Researcher: The target is the mitochondrial large ribosomal subunit protein bL33m, from vertebrates, possibly one domain of it. Its sequence is: MLLSAVSFAKSKSKTILVKLVSQAGTGFSFNHKRSRLREKLSLLHYDPIVNKKVLFVEQKKIRSL
The binder is an 88-residue helical minibinder, and its starting sequence is: PSELTRLFLSFVEELRRAVEQGASEEEAERLFERFEQELEALVERNGSYSHEAEEVLIYANMLVSAFIQHPELFPTFAEHILEEFLNQ

A model of the two together, with the target as the first chain:
């Protein structure tokens, strides 16, 4: 996998900005940069609106479906 | 605490103060960019941090999003994020 500290800052051509969306239906989301080569992210983290851990699922960054 | 832990705690405190001061979205983004640069430099000096740095960057992005979208909920949210981070 290509996600290293060096890749964080310097591998812009292979890095995409993705949006992770709370599956609690609250509308809370955050952006994250990852290597285009890595798998889509699915994470269990706090949602500030419901104040508990919920599933966040990667949504395609602002592009056509 | 580790150098990475100290860096992240400092970043969280900067955001906490920024919320209290009513700082703009642009200010929060500048704080994040500075943090990201410092994190990259830390990992470059000590590659053993690379895995933890990836997770910390996720936390940092979540905090910035909360700052922008729900600043009134930020203090409580930051406490949860810090607790989760420190229990790793």
């Amino acid at each position: 996998m290509l996600l290293s500290a060096v890749s964080f800052a310097k591998s812009k051509s292979k890095t995409i900005l993705v949006k992770l969306v709370s599956q609690a239906g609250t509308g809370f989301s955050f952006n994250h940069k990852r290597s285009r080569l890595r798998e889509k992210l699915s994470l269990l983290h706090y949602d500030p609106i419901v104040n508990k851990k919920v599933l966040f699922v990667e949504q395609k960054k602002i592009r056509s479906l | 605490p580790s150098e990475l832990t100290r860096l992240f705690l400092s970043f969280v405190e900067e955001l906490r103060r920024a919320v209290e001061q009513g700082a703009s979205e642009e200010e929060a983004e500048r704080l994040f960019e500075r943090f990201e640069q410092e994190l990259e430099a830390l990992v470059e000096r000590n590659g053993s941090y690379s895995h933890e740095a990836e997770e910390v960057l996720i936390y940092a992005n979540m905090l910035v999003s909360a700052f922008i979208q729900h600043p009134e909920l930020f203090p409580t949210f930051a406490e949860h994020i810090l607790e989760e981070f420190l229990n790793q």
Which part of the target does it sit on?

Modeller: Mostly a strand-rich face. Target residues Ser29 to Lys33 and Leu43 to Tyr46 lie in strands, and the loops add Phe28, Arg38, Pro48 and Ile49. It is a greasy, aromatic surface edged with positive charge. Binder helix 3 covers much of it: Ile58, Met62, Ser65 and Ala66 lie against the Phe28 and Phe30 area, while Glu54 forms a salt bridge with Arg38. Helix 4 adds Phe77, His80 and Glu84. Every structure here is a model, and every effect on binding is a computed interface score, not a laboratory measurement.

Researcher: The first round combines two binder changes, Ser65Val/His70Gly, in helix 3 and the loop after it. How does it fare?

Modeller: It is far inferior by the score, so the starting design stays the best design so far. Ser65 touches target Phe28 and Phe30, and its side chain hydrogen-bonds to the backbone of Ser29. His70 rests on Ile49. The variant cannot be placed reliably, so its new contacts are unknown. Valine cannot make that hydrogen bond and glycine has no side chain to offer Ile49, which may both matter; the round cannot separate them.

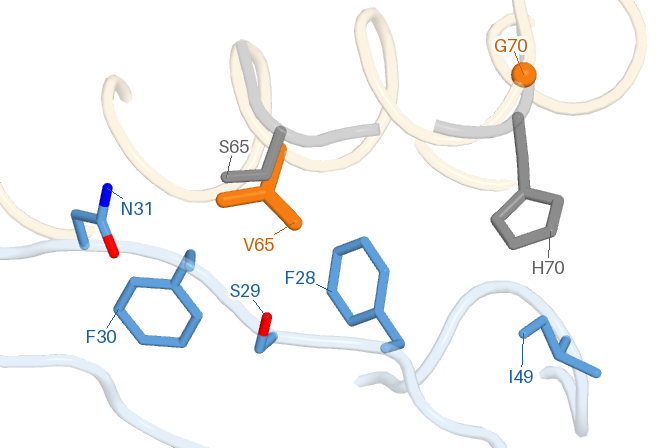
Ser65Val/His70Gly laid onto the earlier design's pose, near target Phe28, Ser29, Phe30, Asn31 and Ile49, with the old side chains gray, the new ones orange and the target's residues blue. These views use one predicted model apiece and draw its polar contacts as dashes; some don't hold up in repeat predictions, and the text doesn't count them.

Researcher: From the same starting design, what about Glu40Asp/Ile58Val/Phe77Asp, across helices 2, 3 and 4?

Modeller: By the score this is far inferior, and nothing is carried forward. Glu40 has no lasting contact with the target, but Ile58 sits against Phe30, His32 and Leu43, and Phe77 against Phe28, Tyr46 and Pro48. The prediction loses its grip on the pose. A plausible reason is that Phe77Asp puts a charge where a greasy ring was, though the three changes are not tested apart.

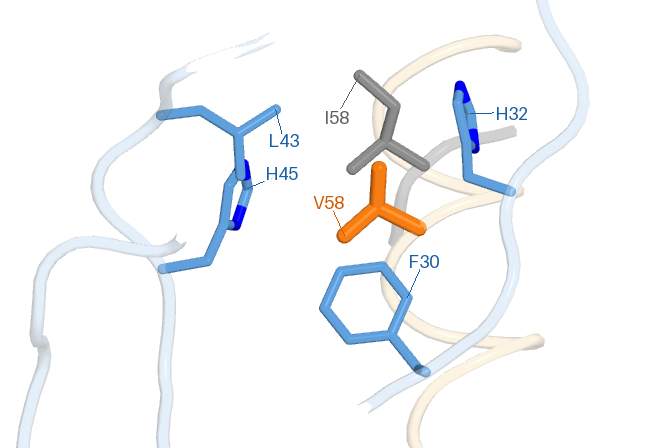
Ile58Val from this round, near target Phe30, His32, Leu43 and His45.

Researcher: Now a single change, Glu36Asn in helix 2, again on the starting design?

Modeller: Far inferior by the score; the best design so far is unchanged. Glu36 only grazes target Lys33 in this design, so the size of the drop is more than the contacts explain. Asparagine is polar but uncharged, and losing a negative charge near a lysine may contribute. The variant has no trustworthy pose to check that against.

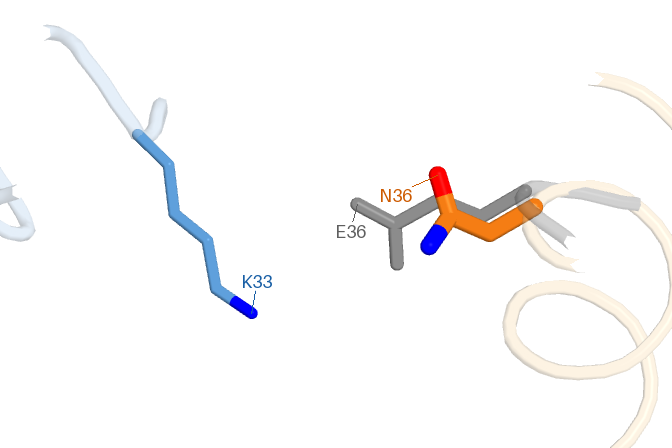
Glu36Asn laid onto the earlier design's pose, near target Lys33.

Researcher: And Glu36Phe/Glu40Asn/Phe77Met, still on the starting design?

Modeller: The score puts it far inferior, so it is dropped. Two acids on helix 2 are lost, and the aromatic ring that covers Phe28, Tyr46 and Pro48 becomes a flexible methionine. No dependable pose comes back. Loss of negative charge facing a lysine-bearing target could be part of it, but the blame cannot be divided among the three.

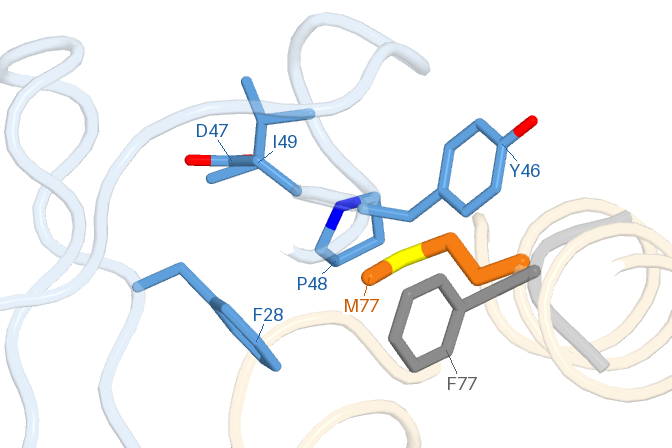
Phe77Met laid onto the earlier design's pose, near target Phe28, Tyr46, Asp47, Pro48 and Ile49.

Researcher: Next is His80Ile alone, in helix 4 of the starting design. What happens?

Modeller: This one is superior by the score and becomes the best design so far. His80 touches Tyr46 and hydrogen-bonds to Asn51. Isoleucine gives up that bond but rests against Tyr46, Pro48 and Asn51 together. Nearby, Ile58 trades Leu43 for His45, and Phe77 leaves Phe28 and Tyr46 for Ile49 while keeping Pro48. The likely gain is a greasy side chain beside a tyrosine and a proline.

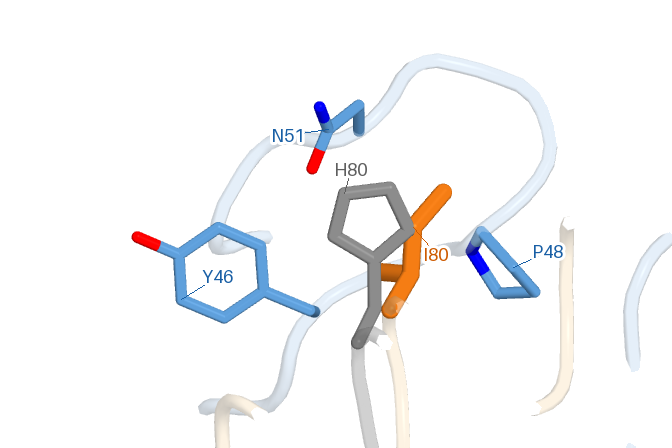
His80Ile, with the old binder laid onto the new pose, near target Tyr46, Pro48 and Asn51.

Researcher: On that updated design, how does Glu36Trp/Ala66Met do?

Modeller: It is far inferior by the score, and the His80Ile design stands. There, Glu36 forms a salt bridge with Lys33, which tryptophan cannot replace. Small Ala66 lies against Phe28, where methionine needs more room. Either could be at fault, and with no reliable pose the round leaves that open.

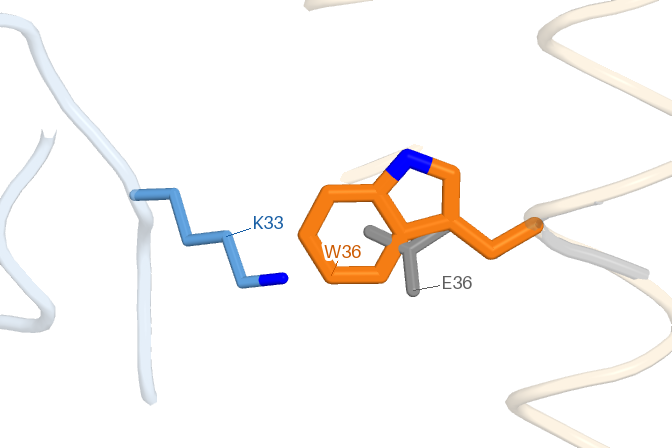
Glu36Trp laid onto the earlier design's pose, near target Lys33.

Researcher: Then His70Phe by itself, in the loop between helices 3 and 4?

Modeller: Again the result is far inferior by the score, and histidine is kept. His70 touches Ile49, and a greasy ring might seem a natural partner for isoleucine, yet the interface is no longer confidently predicted. Phenylalanine is bulkier and less polar than histidine, which may not suit this spot.

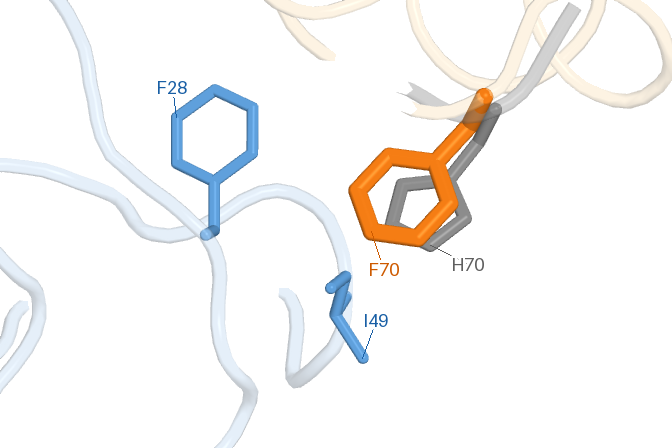
His70Phe near target Phe28 and Ile49.

Researcher: What if His70Phe comes with two others, as Leu31Met/His70Phe/Leu73Arg?

Modeller: That is far inferior by the score too, with no change to the best design so far. Neither Leu31 in helix 2 nor Leu73 in helix 4 has a lasting target contact in the current design, while His70 still meets Ile49. The pose is lost once more. His70Phe does as badly alone, so it may be enough to explain this; the other two remain unjudged.

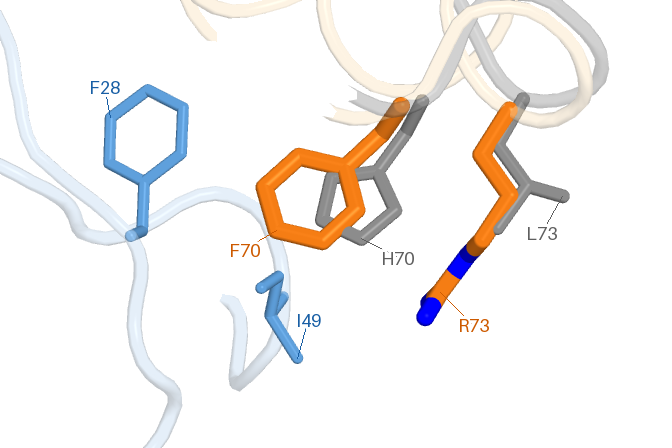
His70Phe/Leu73Arg laid onto the earlier design's pose, near target Phe28 and Ile49.

Researcher: Now a conservative change in helix 4, Glu84Asp?

Modeller: Conservative or not, it is far inferior by the score and is not kept. In the current best, the Glu84 side chain hydrogen-bonds to His45 and to the backbone of Tyr46, and lies against both residues. Aspartate keeps only the contact with Tyr46. The charge is the same but the side chain is shorter, so reach is the probable problem.

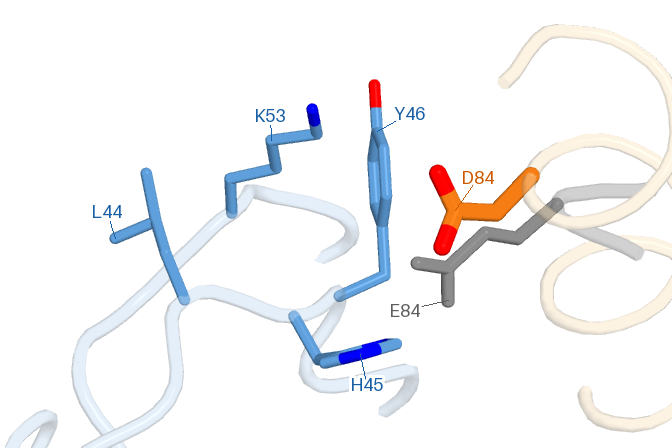
Glu84Asp near target Leu44, His45, Tyr46 and Lys53.

Researcher: Two helix 4 positions together, Phe77Ala/Ile80Phe?

Modeller: Inferior by the score, clearly though not by the widest margin, so the best design so far holds. Phe77 covers Pro48 and Ile49, and alanine reaches only Pro48. At position 80, phenylalanine keeps Tyr46 and Asn51 but loses Pro48. The pair gives up greasy contact around the Pro48 loop, which probably costs it, though neither change is isolated.

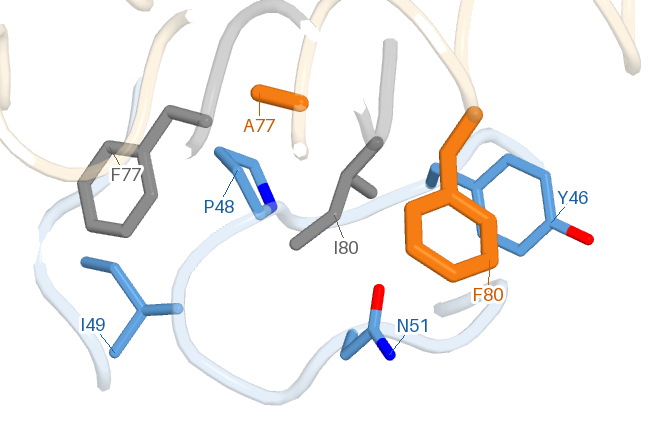
Phe77Ala/Ile80Phe near target Tyr46, Pro48, Ile49 and Asn51.

Researcher: Next, Glu26Ala/Ser65Gln/His70Phe?

Modeller: The score makes it far inferior, and it is set aside. Glu26 has no lasting target contact. Ser65 touches Phe28 and Phe30 and hydrogen-bonds to the Ser29 backbone; glutamine is polar as well, but larger. His70Phe is already as damaging by itself, so this round says little about Ser65Gln.

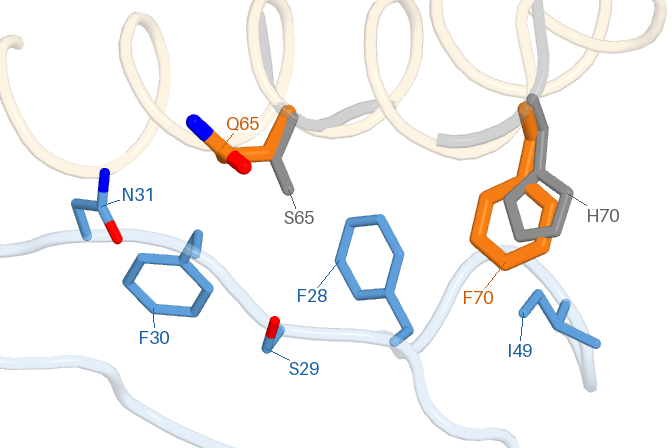
Ser65Gln/His70Phe laid onto the earlier design's pose, near target Phe28, Ser29, Phe30, Asn31 and Ile49.

Researcher: And Glu25Gly/Leu73Arg, in helices 2 and 4?

Modeller: This pair is superior by the score and is carried forward as the best design so far. The contacts hardly say why. Position 25 has no lasting target contact before or after, and Arg73 gains only a faint touch on Ile49. Glycine usually loosens a helix, so the result is not an obvious one, and the credit cannot be assigned to either change.

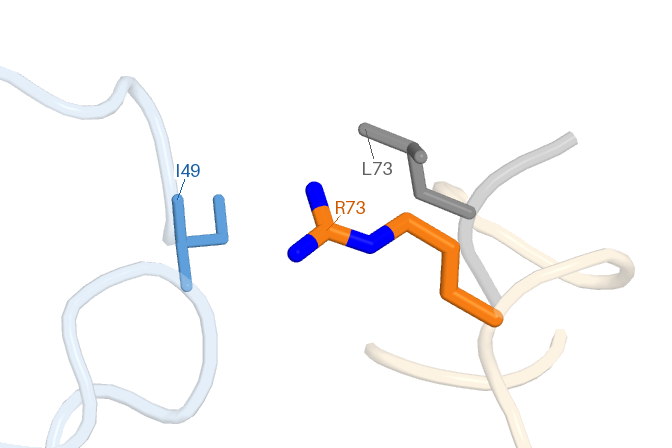
Leu73Arg near target Ile49.

Researcher: Building on that, Phe32Arg/Glu44Arg/Leu57Met?

Modeller: Superior by the score again, so all three join the best design so far. The contacts are mixed. Arg32 ends up near Lys33, a like charge that should not help. Glu44 loses a faint touch on Ser7, and Met57 gives up Leu57's contact with Phe8 for a slight one with His32. Elsewhere, Asn61 gains a hydrogen bond to His32. That may help, but the gain is not really explained, and the three are not tested separately.

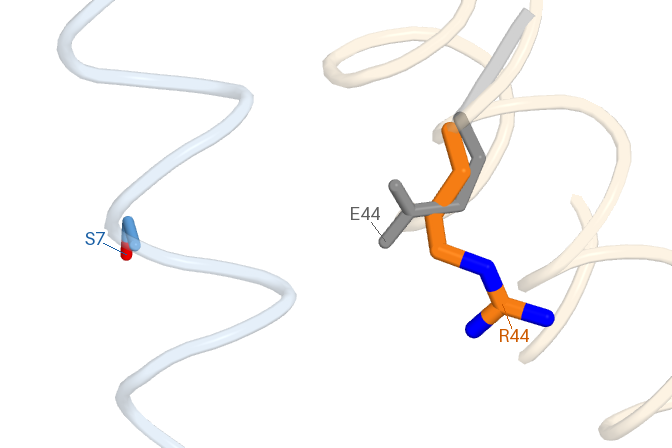
Glu44Arg near target Ser7.

Researcher: On this newer design, what does Glu36Met/Gly47Asp/Gln69Leu do?

Modeller: It falls far inferior by the score, and the previous design is retained. Glu36 has its salt bridge with Lys33, and the Gln69 side chain hydrogen-bonds to the backbone of Ser29. Methionine and leucine can make neither interaction, a likely weakness. Gly47 has no lasting target contact. The pose is unreliable, and the shares of the three changes are unknown.

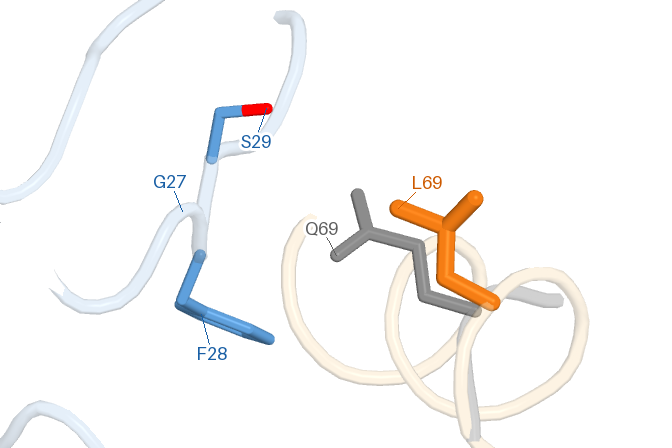
Gln69Leu laid onto the earlier design's pose, near target Gly27, Phe28 and Ser29.

Researcher: Ser65Leu/Ala66Met/Glu84Tyr?

Modeller: By the score, far inferior, and none of it is kept. Ser65 loses its means of bonding to the Ser29 backbone, Ala66 grows against Phe28, and Glu84 gives up its acid beside His45 and Tyr46. Each is a reasonable suspect, but without a dependable pose they cannot be told apart.

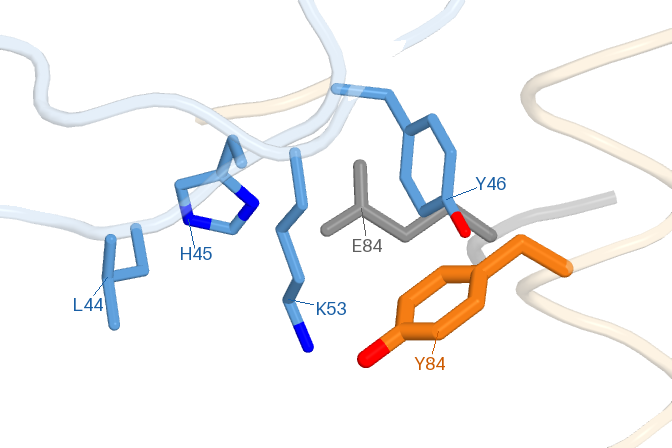
Glu84Tyr laid onto the earlier design's pose, near target Leu44, His45, Tyr46 and Lys53.

Researcher: A single change in helix 3, Glu54Leu?

Modeller: Far inferior by the score; glutamate stays. Glu54 forms the salt bridge with Arg38. Leucine is of similar size but carries no charge, so the arginine loses its partner, which probably accounts for much of the drop.

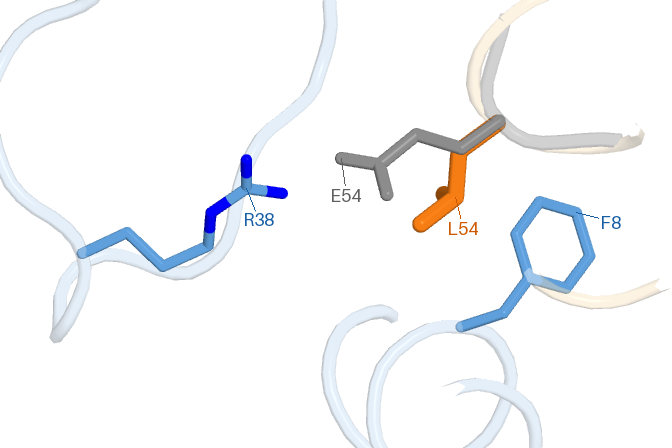
Glu54Leu laid onto the earlier design's pose, near target Phe8 and Arg38.

Researcher: Does a smaller greasy residue behave differently there, as Glu54Val?

Modeller: No, it is also far inferior by the score, and the best design so far is unchanged. Valine likewise leaves Arg38 without a negative partner, and the model again finds no pose it trusts. With two uncharged replacements giving the same result, charge looks like the key feature.

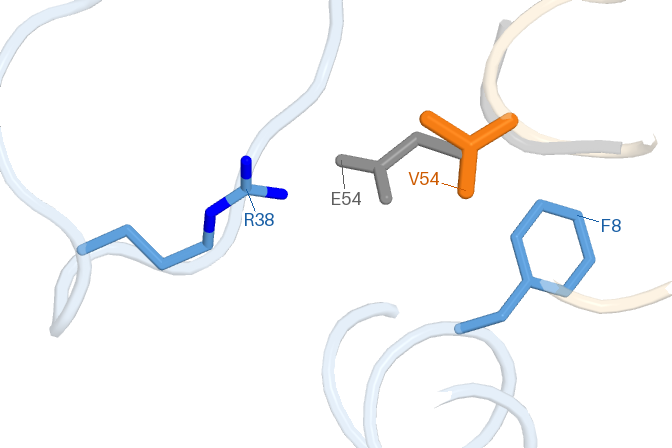
Glu54Val laid onto the earlier design's pose, near target Phe8 and Arg38.

Researcher: Back to helix 4, with Ile80Leu?

Modeller: That is far inferior by the score, so isoleucine remains. Leu80 makes only faint contact with Tyr46, Pro48 and Asn51, all of which Ile80 meets firmly. Glu55 gains contact with His45, including a hydrogen bond, but Asn61 loses its bond to His32 and Ser65 its contact with Phe28. The two side chains are equally greasy and equal in size, so shape is the likely difference.

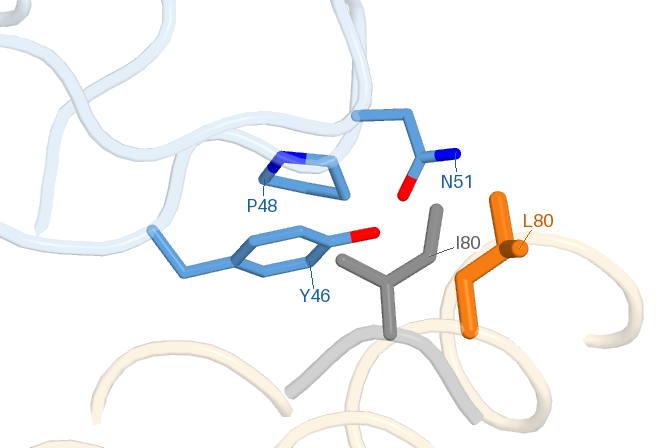
Ile80Leu near target Tyr46, Pro48 and Asn51.

Researcher: And Gln69Arg, near the end of helix 3?

Modeller: Far inferior by the score, and not adopted. Gln69's side chain hydrogen-bonds to the Ser29 backbone. Arginine can hydrogen-bond too, but it is longer and positively charged, which may not fit here. No reliable pose is available to confirm that.

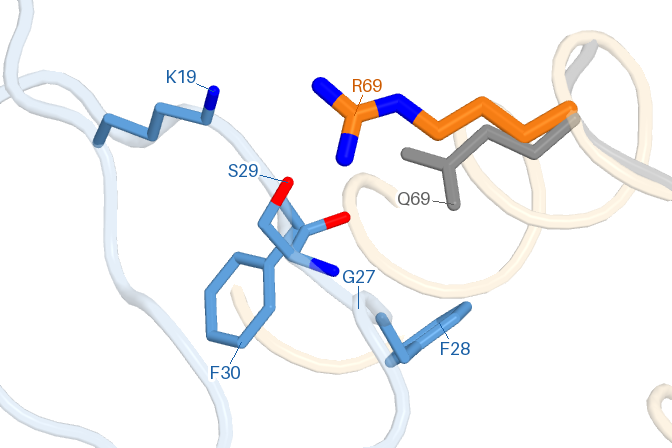
Gln69Arg laid onto the earlier design's pose, near target Lys19, Gly27, Phe28, Ser29 and Phe30.

Researcher: Which design is best overall, then?

Modeller: The one reached with Phe32Arg/Glu44Arg/Leu57Met, which also carries His80Ile and Glu25Gly/Leu73Arg. It is far superior to the starting design by the score, and its interface is confidently predicted. Its sequence is: PSELTRLFLSFVEELRRAVEQGASGEEAERLRERFEQELEALVRRNGSYSHEAEEVMIYANMLVSAFIQHPERFPTFAEIILEEFLNQ

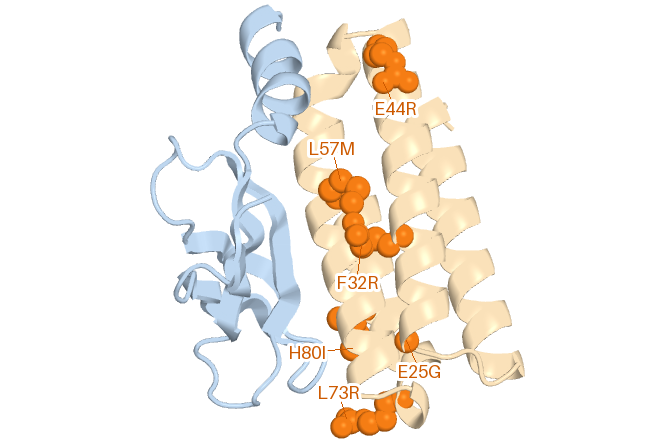
The whole final complex, with the target pale blue, the binder pale orange, and the side chains that differ from the start shown as orange spheres.

Researcher: So what does this target want from a binder?

Modeller: The predictions favor acids facing its positive residues. Glu54 opposite Arg38 is the clearest case, since both uncharged replacements fail alone. Glu36 near Lys33 looks similar: asparagine fails alone, and the greasy replacements fail in company. Glu84 needs its length as well as its charge, because aspartate falls short beside His45 and Tyr46.

On the greasy patch, position 80 favors isoleucine against Tyr46, Pro48 and Asn51. Histidine scores lower and leucine much lower; phenylalanine is tried only alongside Phe77Ala. Keeping Phe77 near Pro48 and Ile49 seems wise, though its replacements are never tested alone.

Around Phe28 and Ser29, the predictions favor Gln69, with arginine failing alone. Small Ser65 and Ala66 are best left as they are, more tentatively, because their changes always come in groups. At position 70, keep histidine against Ile49: phenylalanine fails alone, and glycine fails alongside Ser65Val.

What to avoid, then, is removing an acid that faces a lysine or arginine, or assuming a similar side chain will do at a tight contact. The gains from the changes at 25 and 73, and at 32, 44 and 57, are worth keeping as sets, but the contacts do not yet turn them into a rule.